# Refining a minibinder against a phage tail assembly chaperone

The target is a phage tail assembly chaperone from Eubacteriales, or possibly one domain of it: MEKGKKLTLEALLAKKEQREAAKYEISQVNIPSLGGYLQLEKIPLTRVAAMMDQIDGESMTENLDFNVRLIYACCPMMKNKELQAAYQVSEPTDIVCAVLDDNMGDINLIVSAILSMYGLSDSDNLKTSIKN

The starting design is an 87-residue minibinder: SRILEEIDRLLEEVDKEPDTPPTRNLKKILRIIKDRVEKGEITEEDAEEALEEARKMFKASDLKSLIDKYVYIMSFNTIMEILMNAQ

Predicted starting complex, target first:
């Protein structure tokens, strides 16, 4: 079996440049109901983990708020002040549900796309449910 | 019906566990699913899918790991999608 190359500093620096050049195409989610796509920003994993640490099952409202906070943090368009003003939101994070018209399917689609950037995918869920 | 019996069986299993915020929330969700089935507001196929996701929520409900939190919230989101799209 052929071993992969030993990773050099130059190789790792080149990977950084490649990822920065490609990030806009691989960090987007198509939303058919809106007729287009939204750009996603891959924020540091530690910030995502901190948001997930706040999931305690307290209520249905708290679970929905996690989705909103995650989308707001990872979707730069949601931070656009012209967009927020056009939808007349009271707080900036209200834009998420307003733009998506409280469509849980679209919310779920975006959250799934965000978390998949960190390797969290539905295939693990299918494996954990096989015997139940 | 069969689906109503399966919902009740899961509610009984959840009741055997400690009363914590995630298990209380799961019971509320199961009661909503049951009510929608009893009123004919969701299809049997959608109810079966929602119940399968509720089982995943239960298995992940101690929220100890990042994977458990992921499973819990994504299954919750799927159930909410099913309930909001049903007529």

The site on the target combines greasy helical surfaces (Met52, Met60, Phe66, Met104, Leu115), polar side chains (Asn63, Asn67, Asn108) and loops around Gly57 and Leu120. The binder meets it mainly through its fourth helix, with help from its second. Every structure and binding outcome here comes from computation, not experiment.

Each round edits the current lead, initially the starting design.

## Round 1: K56N/K69N/N77V

Binder Lys56 has no stable contact, Lys69 touches target Met52 and hydrogen-bonds to the Ile55 backbone, and Asn77 hydrogen-bonds to target Asn67. Once these edits are made, the predicted interaction is severely undermined. The complex cannot be modelled reliably. Lost hydrogen bonds may contribute, but no single edit can be blamed.

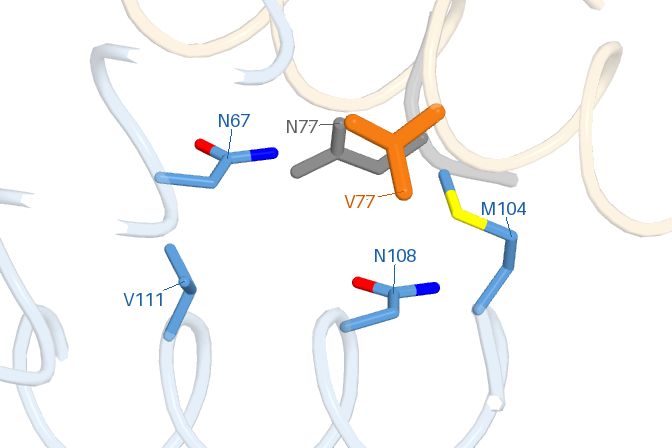
N77V near target Asn67, Met104 and Asn108, with the old side chain gray, the new one orange and target residues blue. Dashes in these pictures mark polar contacts in a single prediction; the text goes by what most predictions agree on, which may be fewer bonds.

## Round 2: K59I

Binder Lys59, in the third helix, has no lasting contact with the target. K59I, compared with the current lead, produces roughly equivalent predicted binding. Isoleucine finds no partner either, which probably explains the indifference, and the edit is dropped.

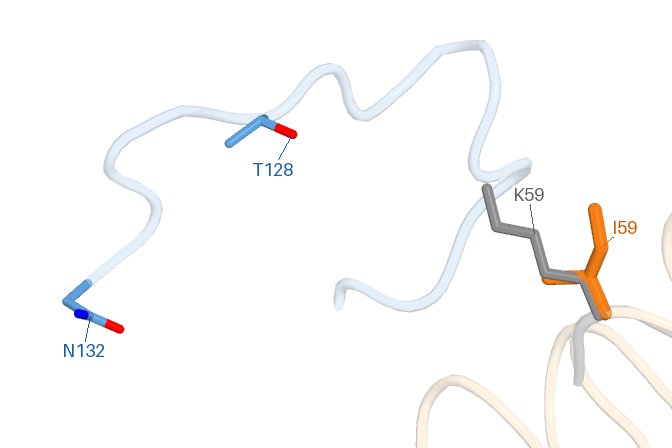
K59I with target Thr128 and Asn132.

## Round 3: I67R/Y70A/M84A

In the binder's fourth helix, Ile67 has no steady partner, Tyr70 lies against target Leu115, Leu120 and Ser121 and hydrogen-bonds to the Asp122 backbone, and Met84 touches target Met104. Together, these edits help predicted binding, and all three join the lead.

Binder Arg67 hydrogen-bonds to the target's Gly119 backbone and, like Ala70, rests against Leu120. Binder Ala84 only grazes target Met104, while binder Lys69 gains a salt bridge to target Asp53. Removing the ring may let the helix settle as arginine grips the loop, though the credit cannot be divided.

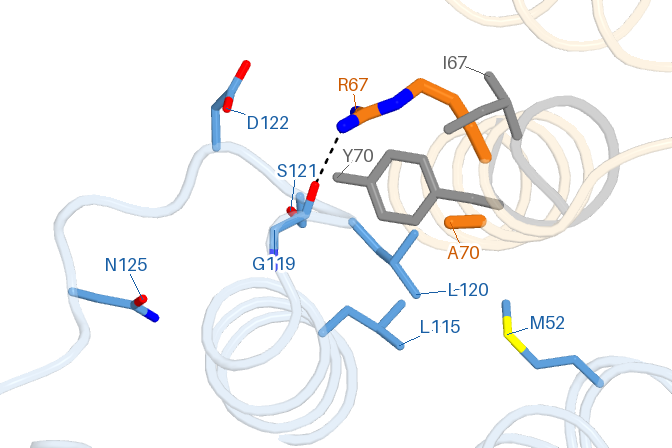
Y70A and I67R beside target Leu115, Gly119, Leu120 and Asp122.

## Round 4: I32L/L66I/F76Y

Binder Ile32 touches target Met60, Leu66 touches target Ala49 and Met52, and Phe76 covers target Met60, Asn63 and Leu64. With these edits, the modelled interaction is weakened, so the lead stands.

Binder Ile66 additionally reaches target Leu120, and Tyr76 hydrogen-bonds to the target's Met60 backbone. However, Tyr76 loses target Leu64 and Leu32 only brushes Met60, so poorer packing there may outweigh the gains.

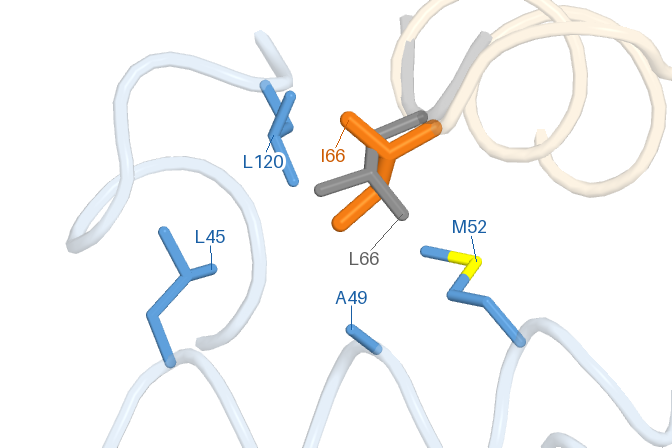
L66I among target Leu45, Ala49, Met52 and Leu120.

## Round 5: F76R/N77Y

Binder Phe76 covers the target's Met60 patch, and Asn77 hydrogen-bonds to target Asn67 between Met104 and Asn108. The pair produces far looser predicted binding than the current lead and is discarded.

The binder shifts. Its Arg76 leaves target Met60 and Leu64 for the Gly57 backbone, and its Tyr77 touches target Asn67 without the hydrogen bond. Charge on a greasy patch and bulk in a polar niche are both plausible causes.

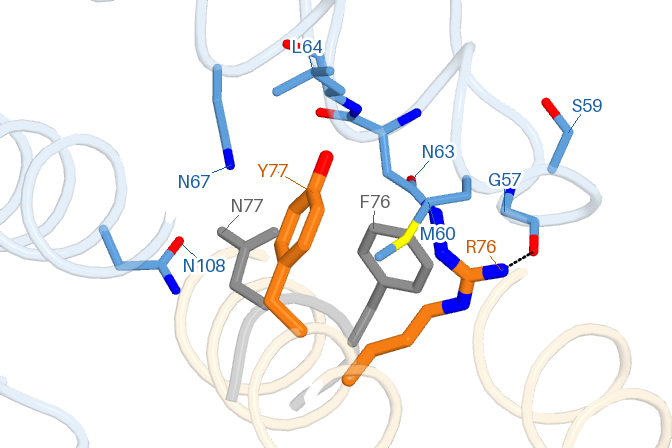
N77Y and F76R near target Gly57, Met60, Asn63, Leu64 and Asn67.

## Round 6: M74Q

Binder Met74 lies against target Val111, Ser112 and Leu115. This edit helps computed binding and is carried forward.

Gln74 keeps contact with target Leu115 and hydrogen-bonds to Ser121 and the backbones of Leu120 and Asp122. Glutamine is about as long as methionine, but its amide can satisfy the loop's exposed polar groups, which probably explains the gain.

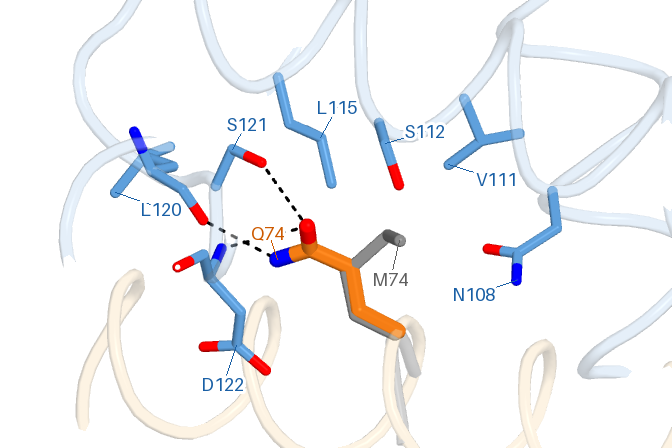
M74Q with target Leu115, Leu120, Ser121 and Asp122.

## Round 7: P21E/K28I/E81Q

In the binder's second helix, Pro21 touches target Glu58 and Lys28 skims target Met60. Binder Glu81 lies by target Met104 and Gly105 and hydrogen-bonds to Asn108. Once the edits are made, the predicted interaction is undermined, and none is kept.

Binder Gln81 retains those contacts and Ile28 rests more firmly on target Met60. Binder Glu21 sits against target Glu58, so charge repulsion is one possible cause.

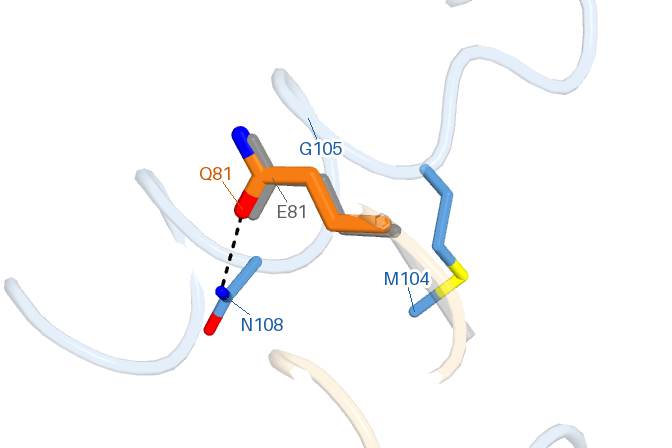
E81Q beside target Met104, Gly105 and Asn108.

## Round 8: D46N

Binder Asp46, in the third helix, makes no steady target contact. D46N produces much looser predicted binding than the current lead, which stays.

Asn46 finds no partner either. Some contacts with the target's Gly57 loop rearrange, but they do not explain so large a drop.

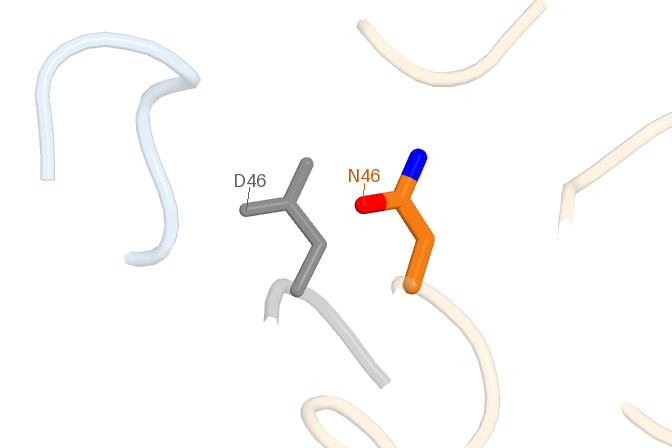
D46N, with no target residue close enough to draw.

## Round 9: D46N/F76L

The same edit at binder Asp46 is paired with one at Phe76, which covers target Met60, Asn63 and Leu64. The combination helps predicted binding, and both edits enter the lead.

Binder Leu76 keeps target Met60 and Asn63, while binder Asn25 and Tyr72 hydrogen-bond to the target's Gly57 backbone. Only F76L separates this design from round 8, so it earns the credit, at least alongside Asn46. A smaller hydrophobic side chain may let that loop sit closer.

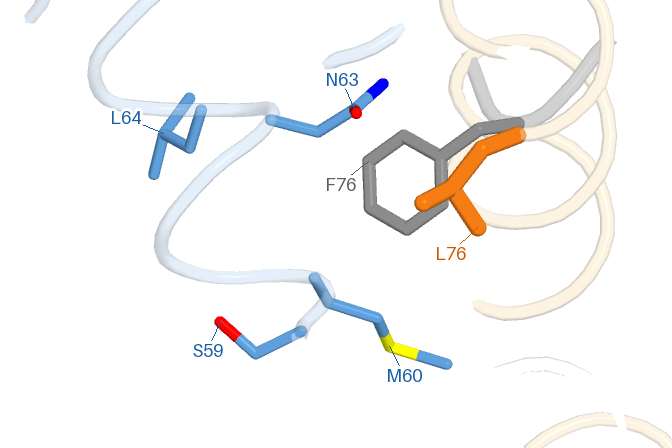
F76L near target Met60, Asn63 and Leu64.

## Round 10: K56F

Binder Lys56 makes only glancing contact with target Asp122. After this edit, the modelled interaction stays about as it is in the current lead, which is retained.

Phe56 leans on target Lys127, but binder Arg67 loses its hydrogen bonds to the target's Gly119 and Leu120 backbone. Gain and loss may cancel.

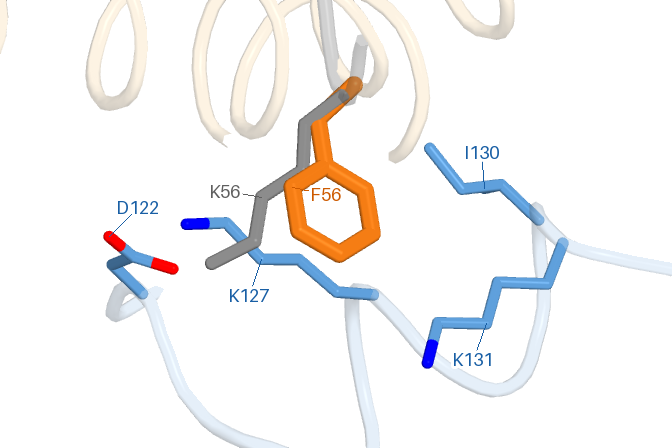
K56F with target Asp122 and Lys127.

## Round 11: N77W

Binder Asn77 now hydrogen-bonds to target Asn63 and Asn67 and touches Met104. N77W produces far looser predicted binding than the current lead and is set aside.

Tryptophan spreads across target Leu64, Asn67, Met104, Ile107 and Asn108 and hydrogen-bonds to the Met104 backbone, but gives up the bonds to both Asn63 and Asn67. Extra surface apparently cannot replace a small, well-matched amide.

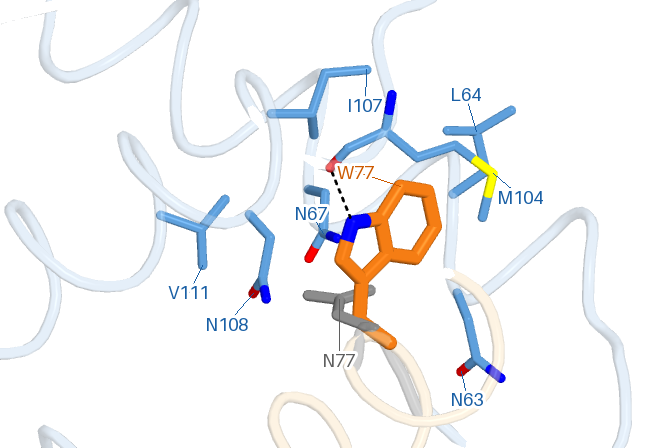
N77W among target Asn63, Asn67, Met104 and Asn108.

## Round 12: R67V/A70F/M80I

Binder Arg67 hydrogen-bonds to the target's Gly119 and Leu120 backbone, Ala70 touches target Leu120, and Met80 spans target Met60 and Met104. These edits badly hurt computed binding, leaving the lead unchanged.

Binder Val67 loses the hydrogen bonds, Phe70 lies against target Leu115, Leu120 and Ser121, and Ile80 loses target Met60. Binder Gln74 also loses its bond to target Leu120, suggesting that the ring may crowd this loop, although any of the edits could contribute.

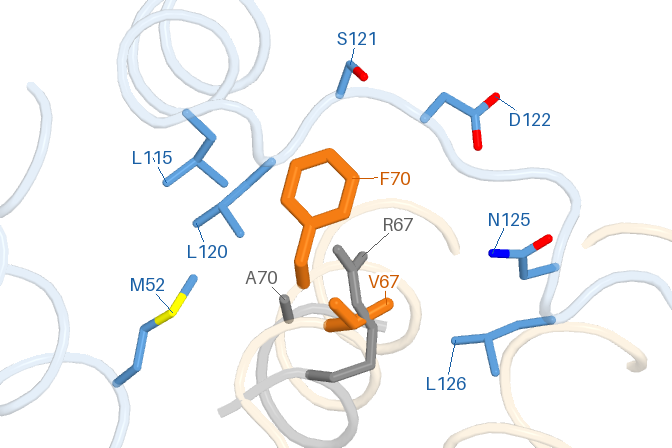
A70F and R67V beside target Leu115, Leu120, Ser121 and Leu126.

## Round 13: T78Q/M80Q

Binder Thr78 just brushes target Asn108, while Met80 bridges target Met60 and Met104. With both replaced, the predicted interaction is greatly undermined, and the lead holds.

No trustworthy model of the complex emerges. A polar amide between two methionines is a plausible problem, but neither edit is tested alone.

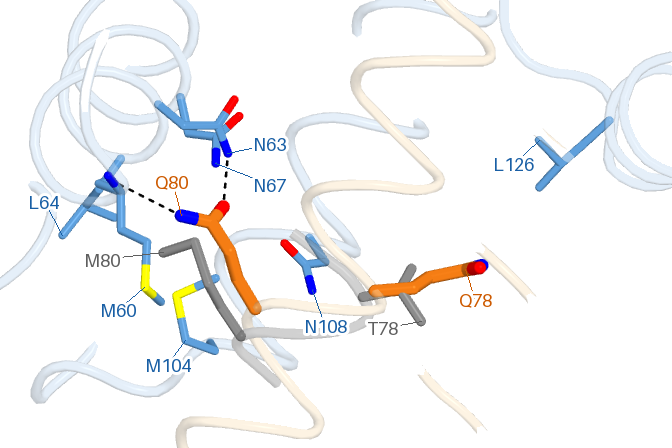
M80Q and T78Q near target Met60, Met104 and Asn108.

## Round 14: E81K

Binder Glu81 touches target Gly105 and hydrogen-bonds to Asn108. E81K produces looser predicted binding than the current lead and is not adopted.

Lysine touches target Met104 and Gly105 but loses the Asn108 bond, a possible cause. Gln81 keeps that bond in round 7 and still fares worse, though other edits accompany it.

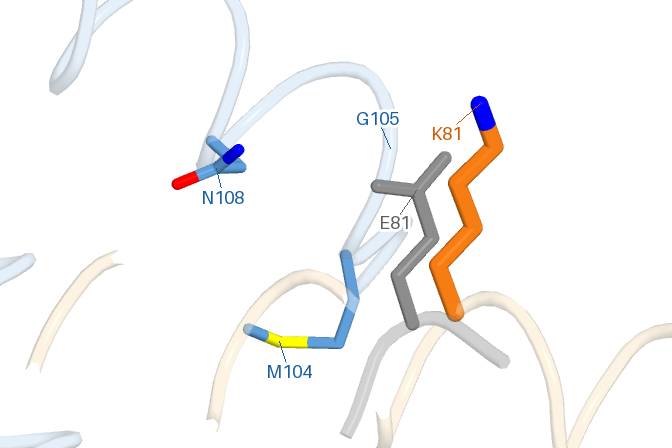
E81K with target Met104, Gly105 and Asn108.

## Round 15: N77R

Binder Asn77 pairs with target Asn63 and Asn67. Exchanging it for arginine sharply hurts modelled binding, so asparagine stays.

Arginine hydrogen-bonds to target Asn108 and Ser112 instead and lies along Val111. Polarity alone seems insufficient, as the long side chain bypasses the original partners.

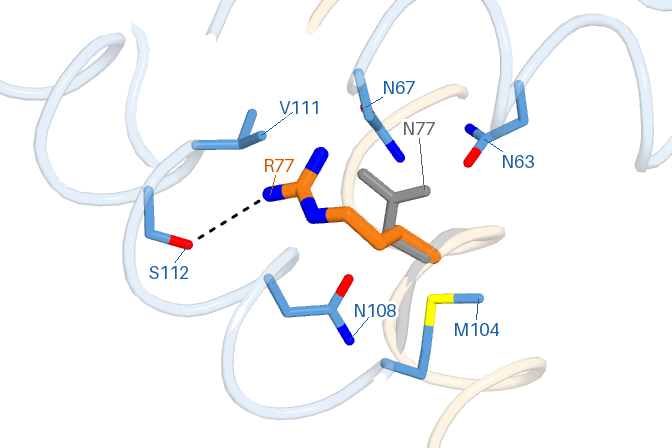
N77R among target Asn63, Asn67, Asn108 and Ser112.

## Round 16: E17A/L66M/L76Q

Binder Glu17, in a loop, has no stable contact, Leu66 nestles against target Ala49, Met52 and Leu120, and Leu76 touches target Met60 and Asn63. Once these edits are made, the predicted interaction is severely weakened, and they are dropped.

The binder's placement is too uncertain to read contacts. Losing hydrophobic cover over target Met60 is one possible explanation.

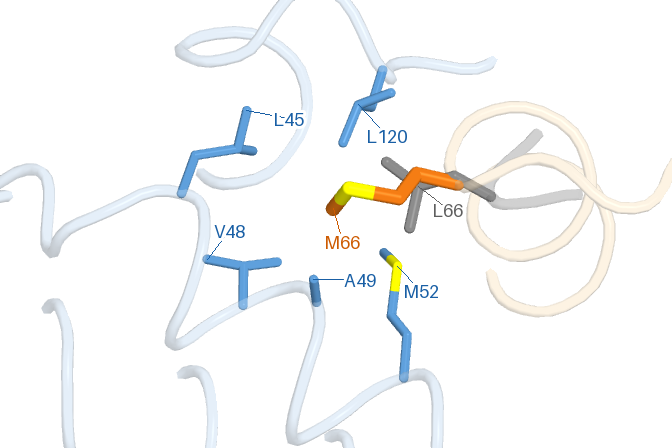
L66M near target Ala49, Met52 and Leu120.

## What this target wants

The best design, from round 9, carries D46N/I67R/Y70A/M74Q/F76L/M84A and is predicted to bind far better than the start, with a confidently modelled interface: SRILEEIDRLLEEVDKEPDTPPTRNLKKILRIIKDRVEKGEITEENAEEALEEARKMFKASDLKSLRDKAVYIQSLNTIMEILANAQ

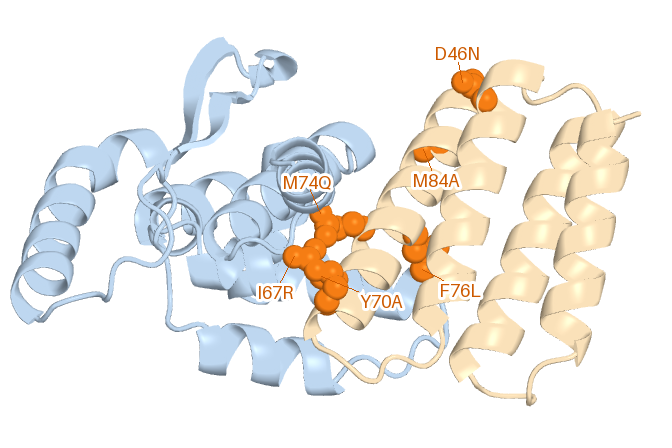
The final complex, with the target pale blue, the binder pale orange and side chains that differ from the start as orange spheres.

The predictions favor a binder helix that mixes hydrophobic packing with well-placed hydrogen bonds. Binder Leu66 and Ile73 cover target Met52, Leu76 covers Met60, and Met80 bridges Met60 and Met104.

Among the binder's polar residues, the clearest preferences are Asn77, facing target Asn63 and Asn67, and Gln74, facing the target's Leu120 loop. Binder Glu81 is favored over lysine beside target Asn108. Binder Arg67 and a small Ala70 also suit the Leu120 loop, though neither is tested alone. Binder Lys69 pairs with target Asp53, while Asn25 and Tyr72 hold the target's Gly57 loop.

The predictions argue against bulky or long side chains at binder position 77 and, less certainly, polar ones at 76 or 80 and an acid at 21. Added hydrophobic surface at binder positions 56 and 59 brings no predicted gain.